Mutating a minibinder against a GIY-YIG domain-containing protein

The target, a GIY-YIG domain-containing protein: MKDAQTHKVCFSGGFLRRGFWLYVWEVKPPRGRKLYYVGRTGDSSSTNAQSPFNRMGQHLGYAENSCMLRRHLRDKHHIDPASCRFRLVAFGPVLPEAKTKKQHTERRNVVAALEKALAEAVGARHEVMNVVRSRQPLDQKLFARVRRAFAAEFPEVGG

The starting binder, 84 residues long: MTFDEAYDLAEEAIKKVQAKGHKVMVLIPSGEYVQVDDPQDVVDLGKNLPPDTLQVYVEIDGKLQIDEEVKRAVMDLAKVVWNG

A model of the two together, with the target as the first chain:
């Protein structure tokens, strides 16, 4: 037990709600500048729209088909994820989990555009590890709400 | 190849398959088949999975076939997304 340490995580129950969420990872490596990753839930082709709690485990887990944040750190930045500090800021659900594929596609498209706009806003002042792509139209009113929510934790996102 | 060029080519390929009443299906590393209905499905795959782990098919009457044009279009878009 020489290497055993107590680690703590605290979050509200709202973090467990399924639906379409936006989130920003802030990663502080042991040396160098902070790195950022911008994502969304509901990026499956099915109606499945996971909570940010589920997505958190996927991003830093060991399953090669879902551990995108771990892969960026390990493969592109040559950083051991266990040496980093992580902060996850999630806002949502901005739209509820869909019951039909048609609903899912409509909501996915709305939130994909929001994800791109959020990544661009974060990337204006920070190094964002991932590139977010979408050809979907941006809902300006909804993005204004998203932008305000993230500006509370990242004031530069407010513009 | 630009994202917009890859997106347009994938959209064209997917629409041609759908016009015949067929489906684009992608086998991912989990063993799951993902139906691709539009280029955004490919964008989401390329965001999350290395392109060389994707196996692209056209489903015709419940049977999976390789269509090289469709495969190339889907793979090119996924690759642009993954490498961005």
């Amino acid at each position: 037990m020489k290497d055993a340490q107590t680690h703590k995580v605290c979050f509200s129950g709202g973090f467990l709600r399924r639906g379409f969420w936006l989130y920003v990872w802030e990663v502080k490596p042991p040396r160098g500048r902070k790195l950022y990753y911008v994502g969304r839930t509901g990026d499956s082709s099915s109606t499945n729209a996971q909570s940010p709690f589920n997505r958190m485990g996927q991003h830093l887990g060991y399953a090669e088909n879902s551990c995108m944040l771990r892969r960026h750190l390990r493969d592109k930045h040559h950083i051991d994820p266990a040496s980093c500090r992580f902060r996850l800021v999630a806002f949502g659900p901005v739209l509820p989990e869909a019951k039909t594929k048609k609903q899912h596609t409509e909501r996915r498209n709305v939130v994909a555009a929001l994800e791109k706009a959020l990544a661009e806003a974060v990337g204006a002042r920070h190094e964002v590890m991932n590139v977010v792509r979408s050809r979907q139209p941006l809902d300006q009113k909804l993005f204004a709400r998203v932008r305000r929510a993230f500006a509370a934790e990242f004031p530069e996102v407010g513009g | 190849m630009t994202f917009d060029e890859a997106y347009d080519l994938a959209e064209e390929a997917i629409k041609k398959v759908q016009a015949k009443g067929h489906k684009v299906m992608v086998l991912i590393p989990s063993g799951e088949y993902v139906q691709v209905d539009d280029p955004q499905d490919v964008v989401d795959l390329g965001k999350n999975l290395p392109p060389d782990t994707l196996q692209v098919y056209v489903e015709i009457d419940g049977k999976l076939q390789i269509d090289e044009e469709v495969k190339r279009a889907v793979m090119d878009l996924a690759k642009v997304v993954w490498n961005g």

The target site is rich in positive charge, with R40 on a strand, R55, R71, K76, K101 and R108 in helices, and R133 and R135 in a loop. Its acidic residues include D43, in a serine-rich loop, and E115, in a helix. The binder meets this surface with three helices and nearby loops. All structures and binding effects here are computed, and none is measured.

1. Q: Binder K47, in helix 2, forms salt bridges with target D43 and E115, close to the like-charged target R40. True or false: K47R would boost predicted affinity.

A: True, predicted affinity goes up, and this mutant becomes the running best. Arginine keeps both bridges and now rests against target R40 and D43, although it also nears target R55. Elsewhere, binder D44 gains a bridge to target R108. The broad guanidinium group probably adds packing while preserving the charge pairing.

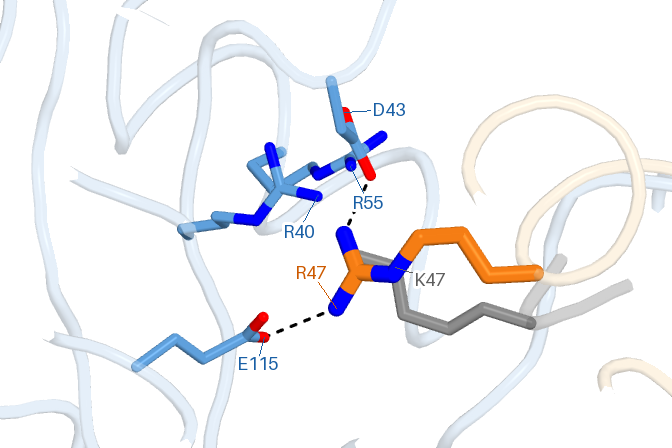
K47R, with the old side chain in gray, the new one in orange, and target R40, D43, R55 and E115 in blue. Dashes in these pictures mark polar contacts in a single prediction; some don't hold up in repeat predictions, and the text doesn't count them.

2. Q: Binder D44, in helix 2, pairs with target R40 and R108 and lies against target D43. I need a binder at least as good as the running best. Does D44W clear that bar?

A: No, its predicted binding falls far short. Tryptophan touches target D43 and S44 but forms neither salt bridge, and binder R47 and N48 each lose a contact with target D43. A bulky, neutral ring seems ill suited to a spot flanked by arginines.

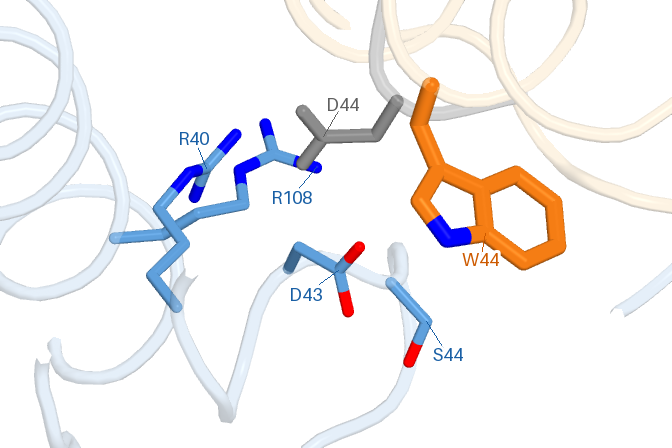
D44W beside target R40, D43, S44 and R108.

3. Q: Binder Q40, in helix 2, leans on target R108 and hydrogen-bonds to target Q136. Tell me plainly whether Q40D helps or harms binding.

A: It is predicted to help, and joins K47R in the running best. Aspartate keeps the bond to target Q136 and trades the packing on target R108 for a backbone hydrogen bond. No salt bridge appears, but a negative charge plausibly suits these basic surroundings.

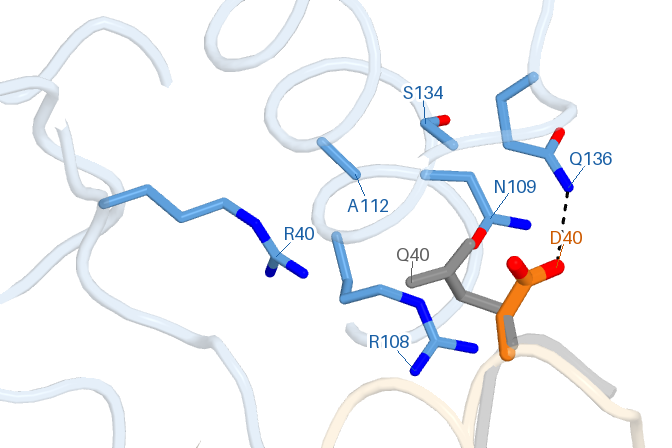
Q40D among target R40, R108, N109, A112, S134 and Q136.

4. Q: Binder F3, in helix 1, lies against target R133 and R135, while binder D38, in a loop, forms a salt bridge with target R108. Briefly: F3Q+D38R and binding?

A: The pair greatly impairs modelled binding. Glutamine touches target V131 and R133 but leaves R135, and the new arginine puts a positive charge beside target R108. Binder D37 also loses its bridge to target K101. Repulsion and the missing aromatic ring could both contribute, and this mutant cannot separate them.

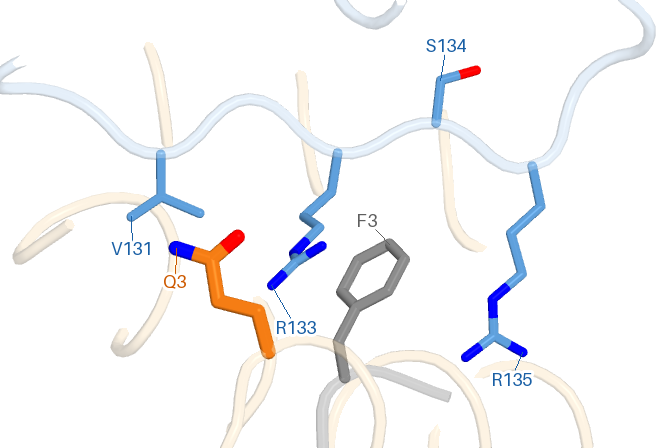
F3Q with target V131, R133, S134 and R135.

5. Q: Binder F3 still rests on target R133 and R135, and the binder's C-terminal G84 only grazes target K76, V131 and R133. True or false: F3W+G84M would boost affinity.

A: True, computed affinity rises, and both mutations are carried forward. Tryptophan spans target R133, S134 and R135. Methionine settles against target V131 and R133, with a backbone hydrogen bond to target K76, and binder D4 gains a bridge to target R133. The larger side chains likely cover this target loop more fully, though neither can be credited alone.

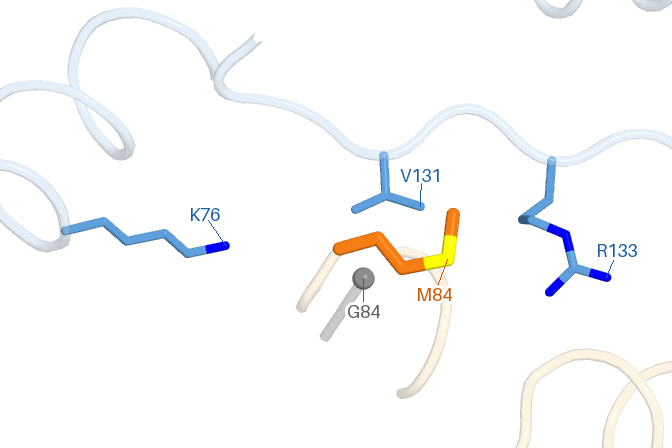
G84M with target K76, V131 and R133.

6. Q: Binder Y7, in helix 1, sits against target R135. Is Y7E at least as good as the running best?

A: No, it is predicted to bind far more weakly. Glutamate still touches target R135 and even adds a salt bridge, but binder W3 loses its packing on target S134 and R135. The tyrosine ring may support that whole patch, whereas another acid offers little to an arginine already paired with binder D4 and D8.

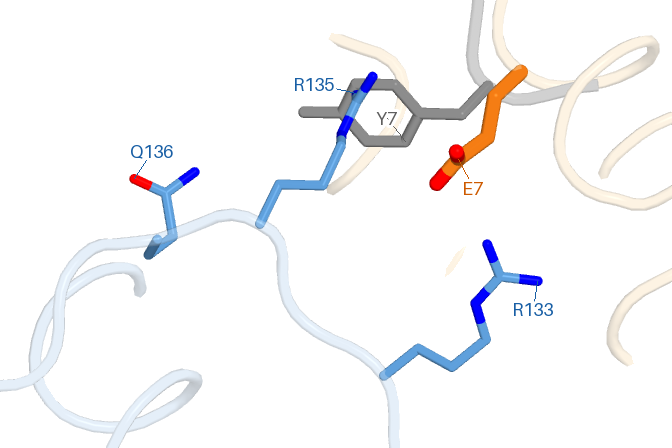
Y7E near target R133, R135 and Q136.

7. Q: Binder D38 pairs with target R108 from the loop before helix 2. Plainly, does D38I help or harm?

A: It harms predicted binding severely. Isoleucine loses the bridge and only brushes target S45, the binder shifts on the target, and binder W3 and D4 lose contacts too. Together with mutant 4, this suggests that the acid helps hold the binder in position.

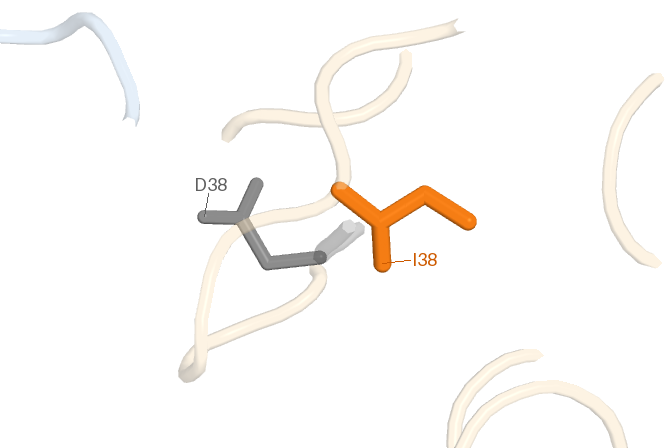
D38I, with the old binder laid onto the new pose and no target residue near enough to draw.

8. Q: Binder L49, in the loop after helix 2, touches target N65. Briefly: L49V and binding?

A: Essentially no predicted effect, so the running best stands. The shorter valine hardly reaches target N65, which suggests that this contact between a hydrocarbon side chain and a polar residue is worth little.

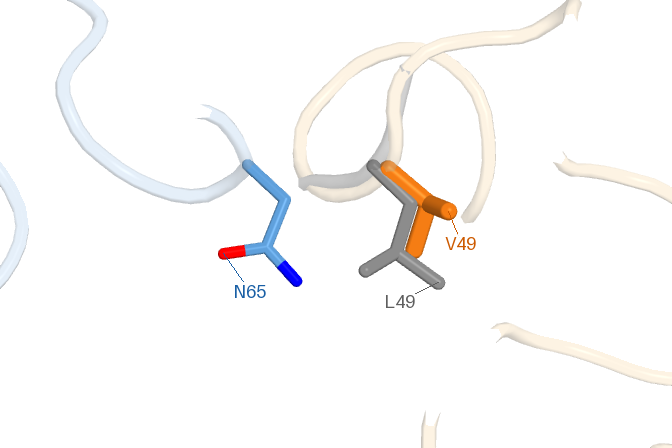
L49V beside target N65.

9. Q: Binder D41, in helix 2, contacts target S45 and bridges to target K101 and R108. True or false: D41E would raise affinity.

A: False; predicted affinity stays about level, and the aspartate is kept. Glutamate holds both bridges but leaves target S45. Binder D37 loses its bridge to target K101, while binder D40 loses its backbone bond, and binder D44 its bridge, to target R108. This acidic cluster apparently has enough overlapping contacts to absorb some rearrangement.

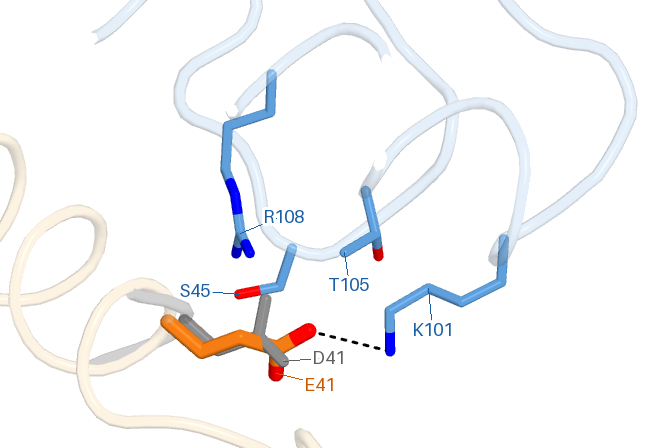
D41E among target S45, K101, T105 and R108.

10. Q: Binder D37, in a loop, forms a salt bridge with target K101. I need at least the binding of the running best. Does D37A clear that bar?

A: No, its modelled binding falls short. Alanine has no lasting target contact, binder R47 loses packing on target R40 and D43, and binder N48 loses its bond to the backbone of target D43. Since mutant 9 sheds the same bridge without cost, the lost charge or these wider changes may matter more than the bridge itself.

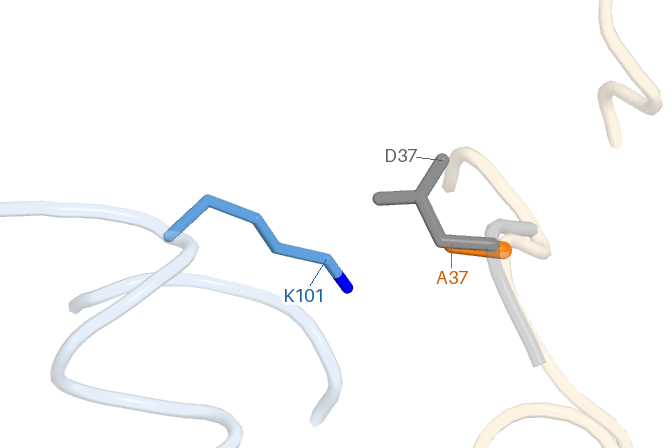
D37A with target K101.

11. Q: Binder D44 now bridges to target R40 and R108, touches target D43, S44 and R108, and hydrogen-bonds to the backbone of target S44. Tell me plainly whether D44E helps or harms.

A: Neither, really, by prediction, and the running best is unchanged. Glutamate keeps the bridge to target R40 but gives up the target R108 bridge and S44 contacts, while binder N48 gains bonds to target S66. Set against D44W, this suggests that a modestly sized acid reaching target R40 is what counts.

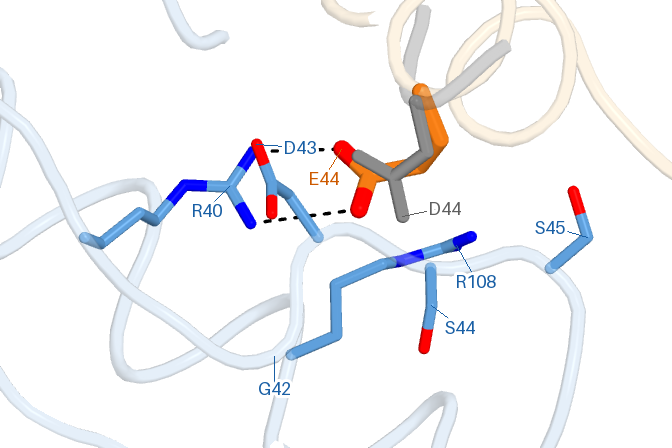
D44E among target R40, G42, D43, S44, S45 and R108.

12. Q: Binder L49 still lies against target N65. Briefly: L49H and binding?

A: Computed binding hardly changes, and leucine stays. Histidine only skims target N65, and hydrogen bonds from binder N48 to target D43 and binder W82 to target R71 disappear. As with valine, close packing here seems dispensable.

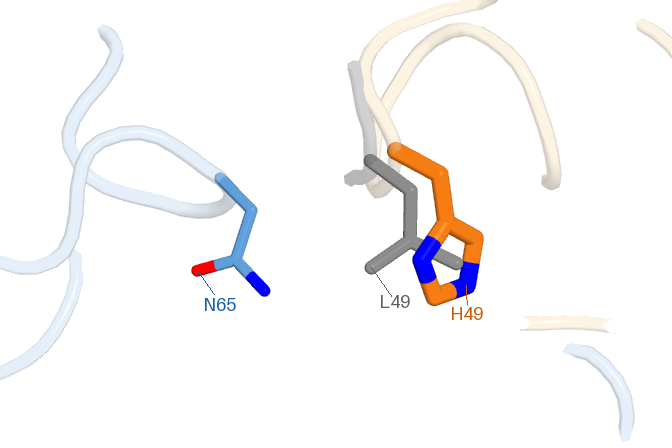
L49H beside target N65.

13. Q: Binder E32, in strand 2, just reaches target S46, and binder L49 contacts target N65. True or false: E32D+L49Y would boost affinity.

A: False; predicted affinity goes down. Aspartate makes no stable target contact, and tyrosine leaves target N65 for a glancing touch on target S45. Loosening the target N65 contact costs little in mutants 8 and 12, so the contacts do not explain this drop, and either mutation could be responsible.

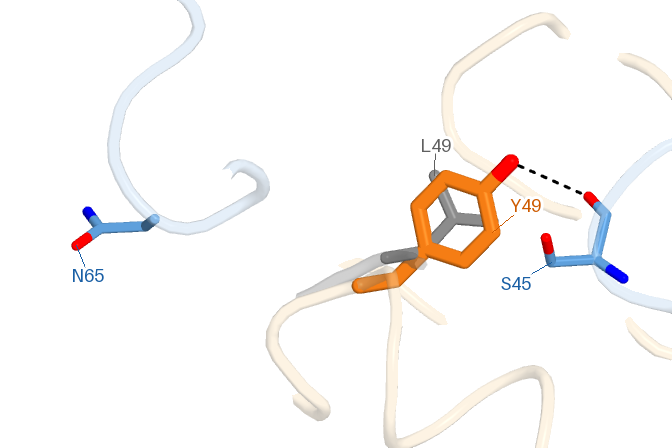
L49Y with target S45 and N65.

14. Q: Binder V34, in strand 2, grazes target S45, while binder D41 touches that serine and pairs with target K101 and R108. Is V34T+D41S at least as good as the running best?

A: Yes, it roughly matches it in predicted binding, without replacing it. Threonine sits against target S45, while the new serine loses both bridges and scarcely reaches target R108. Either those bridges are dispensable, with other acids nearby, or threonine offsets their loss.

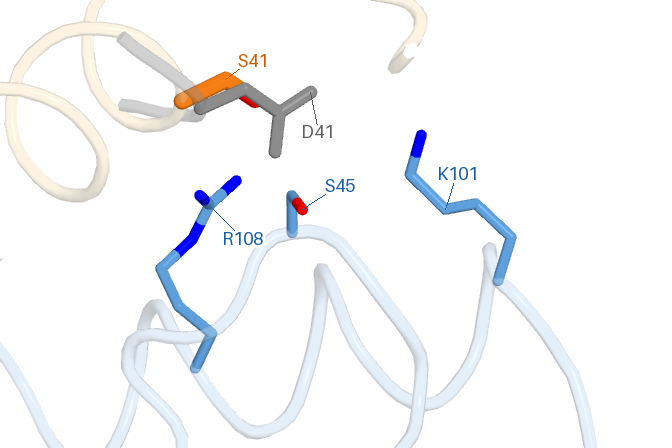
D41S with target S45, K101 and R108.

15. Q: Binder D8, in helix 1, pairs with target R135, and binder R47 bridges to target D43 and E115 while lying against target R40. Plainly, does D8W+R47F help or harm?

A: It does great harm to predicted binding. Tryptophan finds no steady partner, phenylalanine touches target M68 instead, and binder W82 loses its own contact with that methionine. Removing salt bridges from two separate patches is the likely cause, though each mutation's share is unknown.

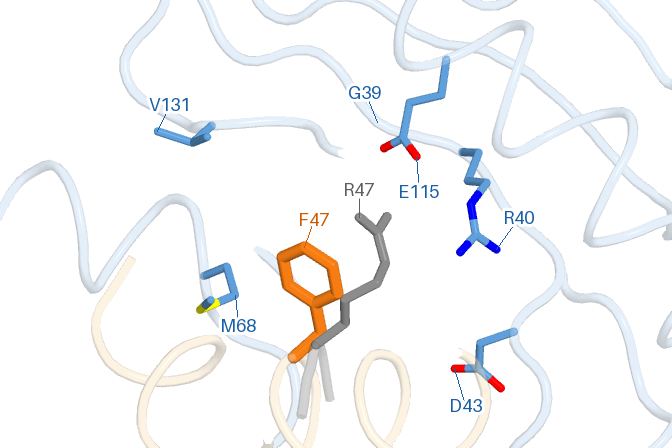
R47F among target G39, R40, D43, M68, E115 and V131.

The best design overall is mutant 5, which carries F3W+Q40D+K47R+G84M. It is predicted to bind far better than the starting binder, and its interface is modelled with confidence.

Its sequence: MTWDEAYDLAEEAIKKVQAKGHKVMVLIPSGEYVQVDDPDDVVDLGRNLPPDTLQVYVEIDGKLQIDEEVKRAVMDLAKVVWNM

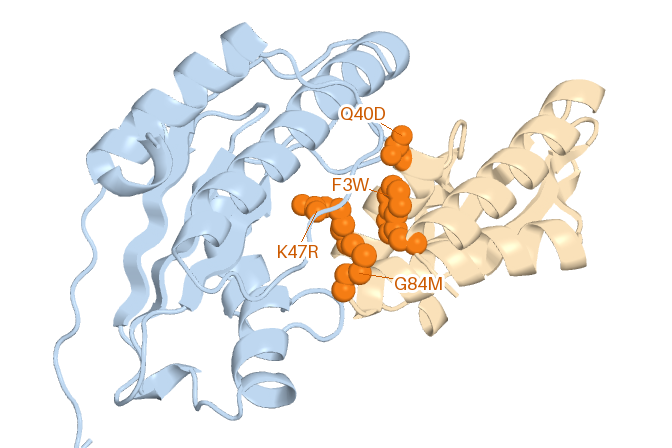
The whole final complex, with the target in pale blue, the binder in pale orange, and side chains that differ from the start as orange spheres.

The predictions favor a binder that meets the target's basic residues with acids: binder D37 toward target K101, binder D38 and D40 near target R108, and aspartate or glutamate at binder position 44 toward target R40. At binder position 47, facing target D43 and E115, they prefer arginine to lysine. Along the target loop from V131 to R135 they favor large packing side chains, namely binder Y7 and, tested only as a pair, W3 and M84, with binder D4 and D8 supplying salt bridges.

Binder position 41 is more forgiving, and position 49 accepts valine or histidine. The changes to avoid, by these predictions, are hydrophobic replacements for binder D37, D38 or D44, and trading the ring of binder Y7 for an acid. The combinations F3Q+D38R, D8W+R47F and, less severely, E32D+L49Y are also disfavored.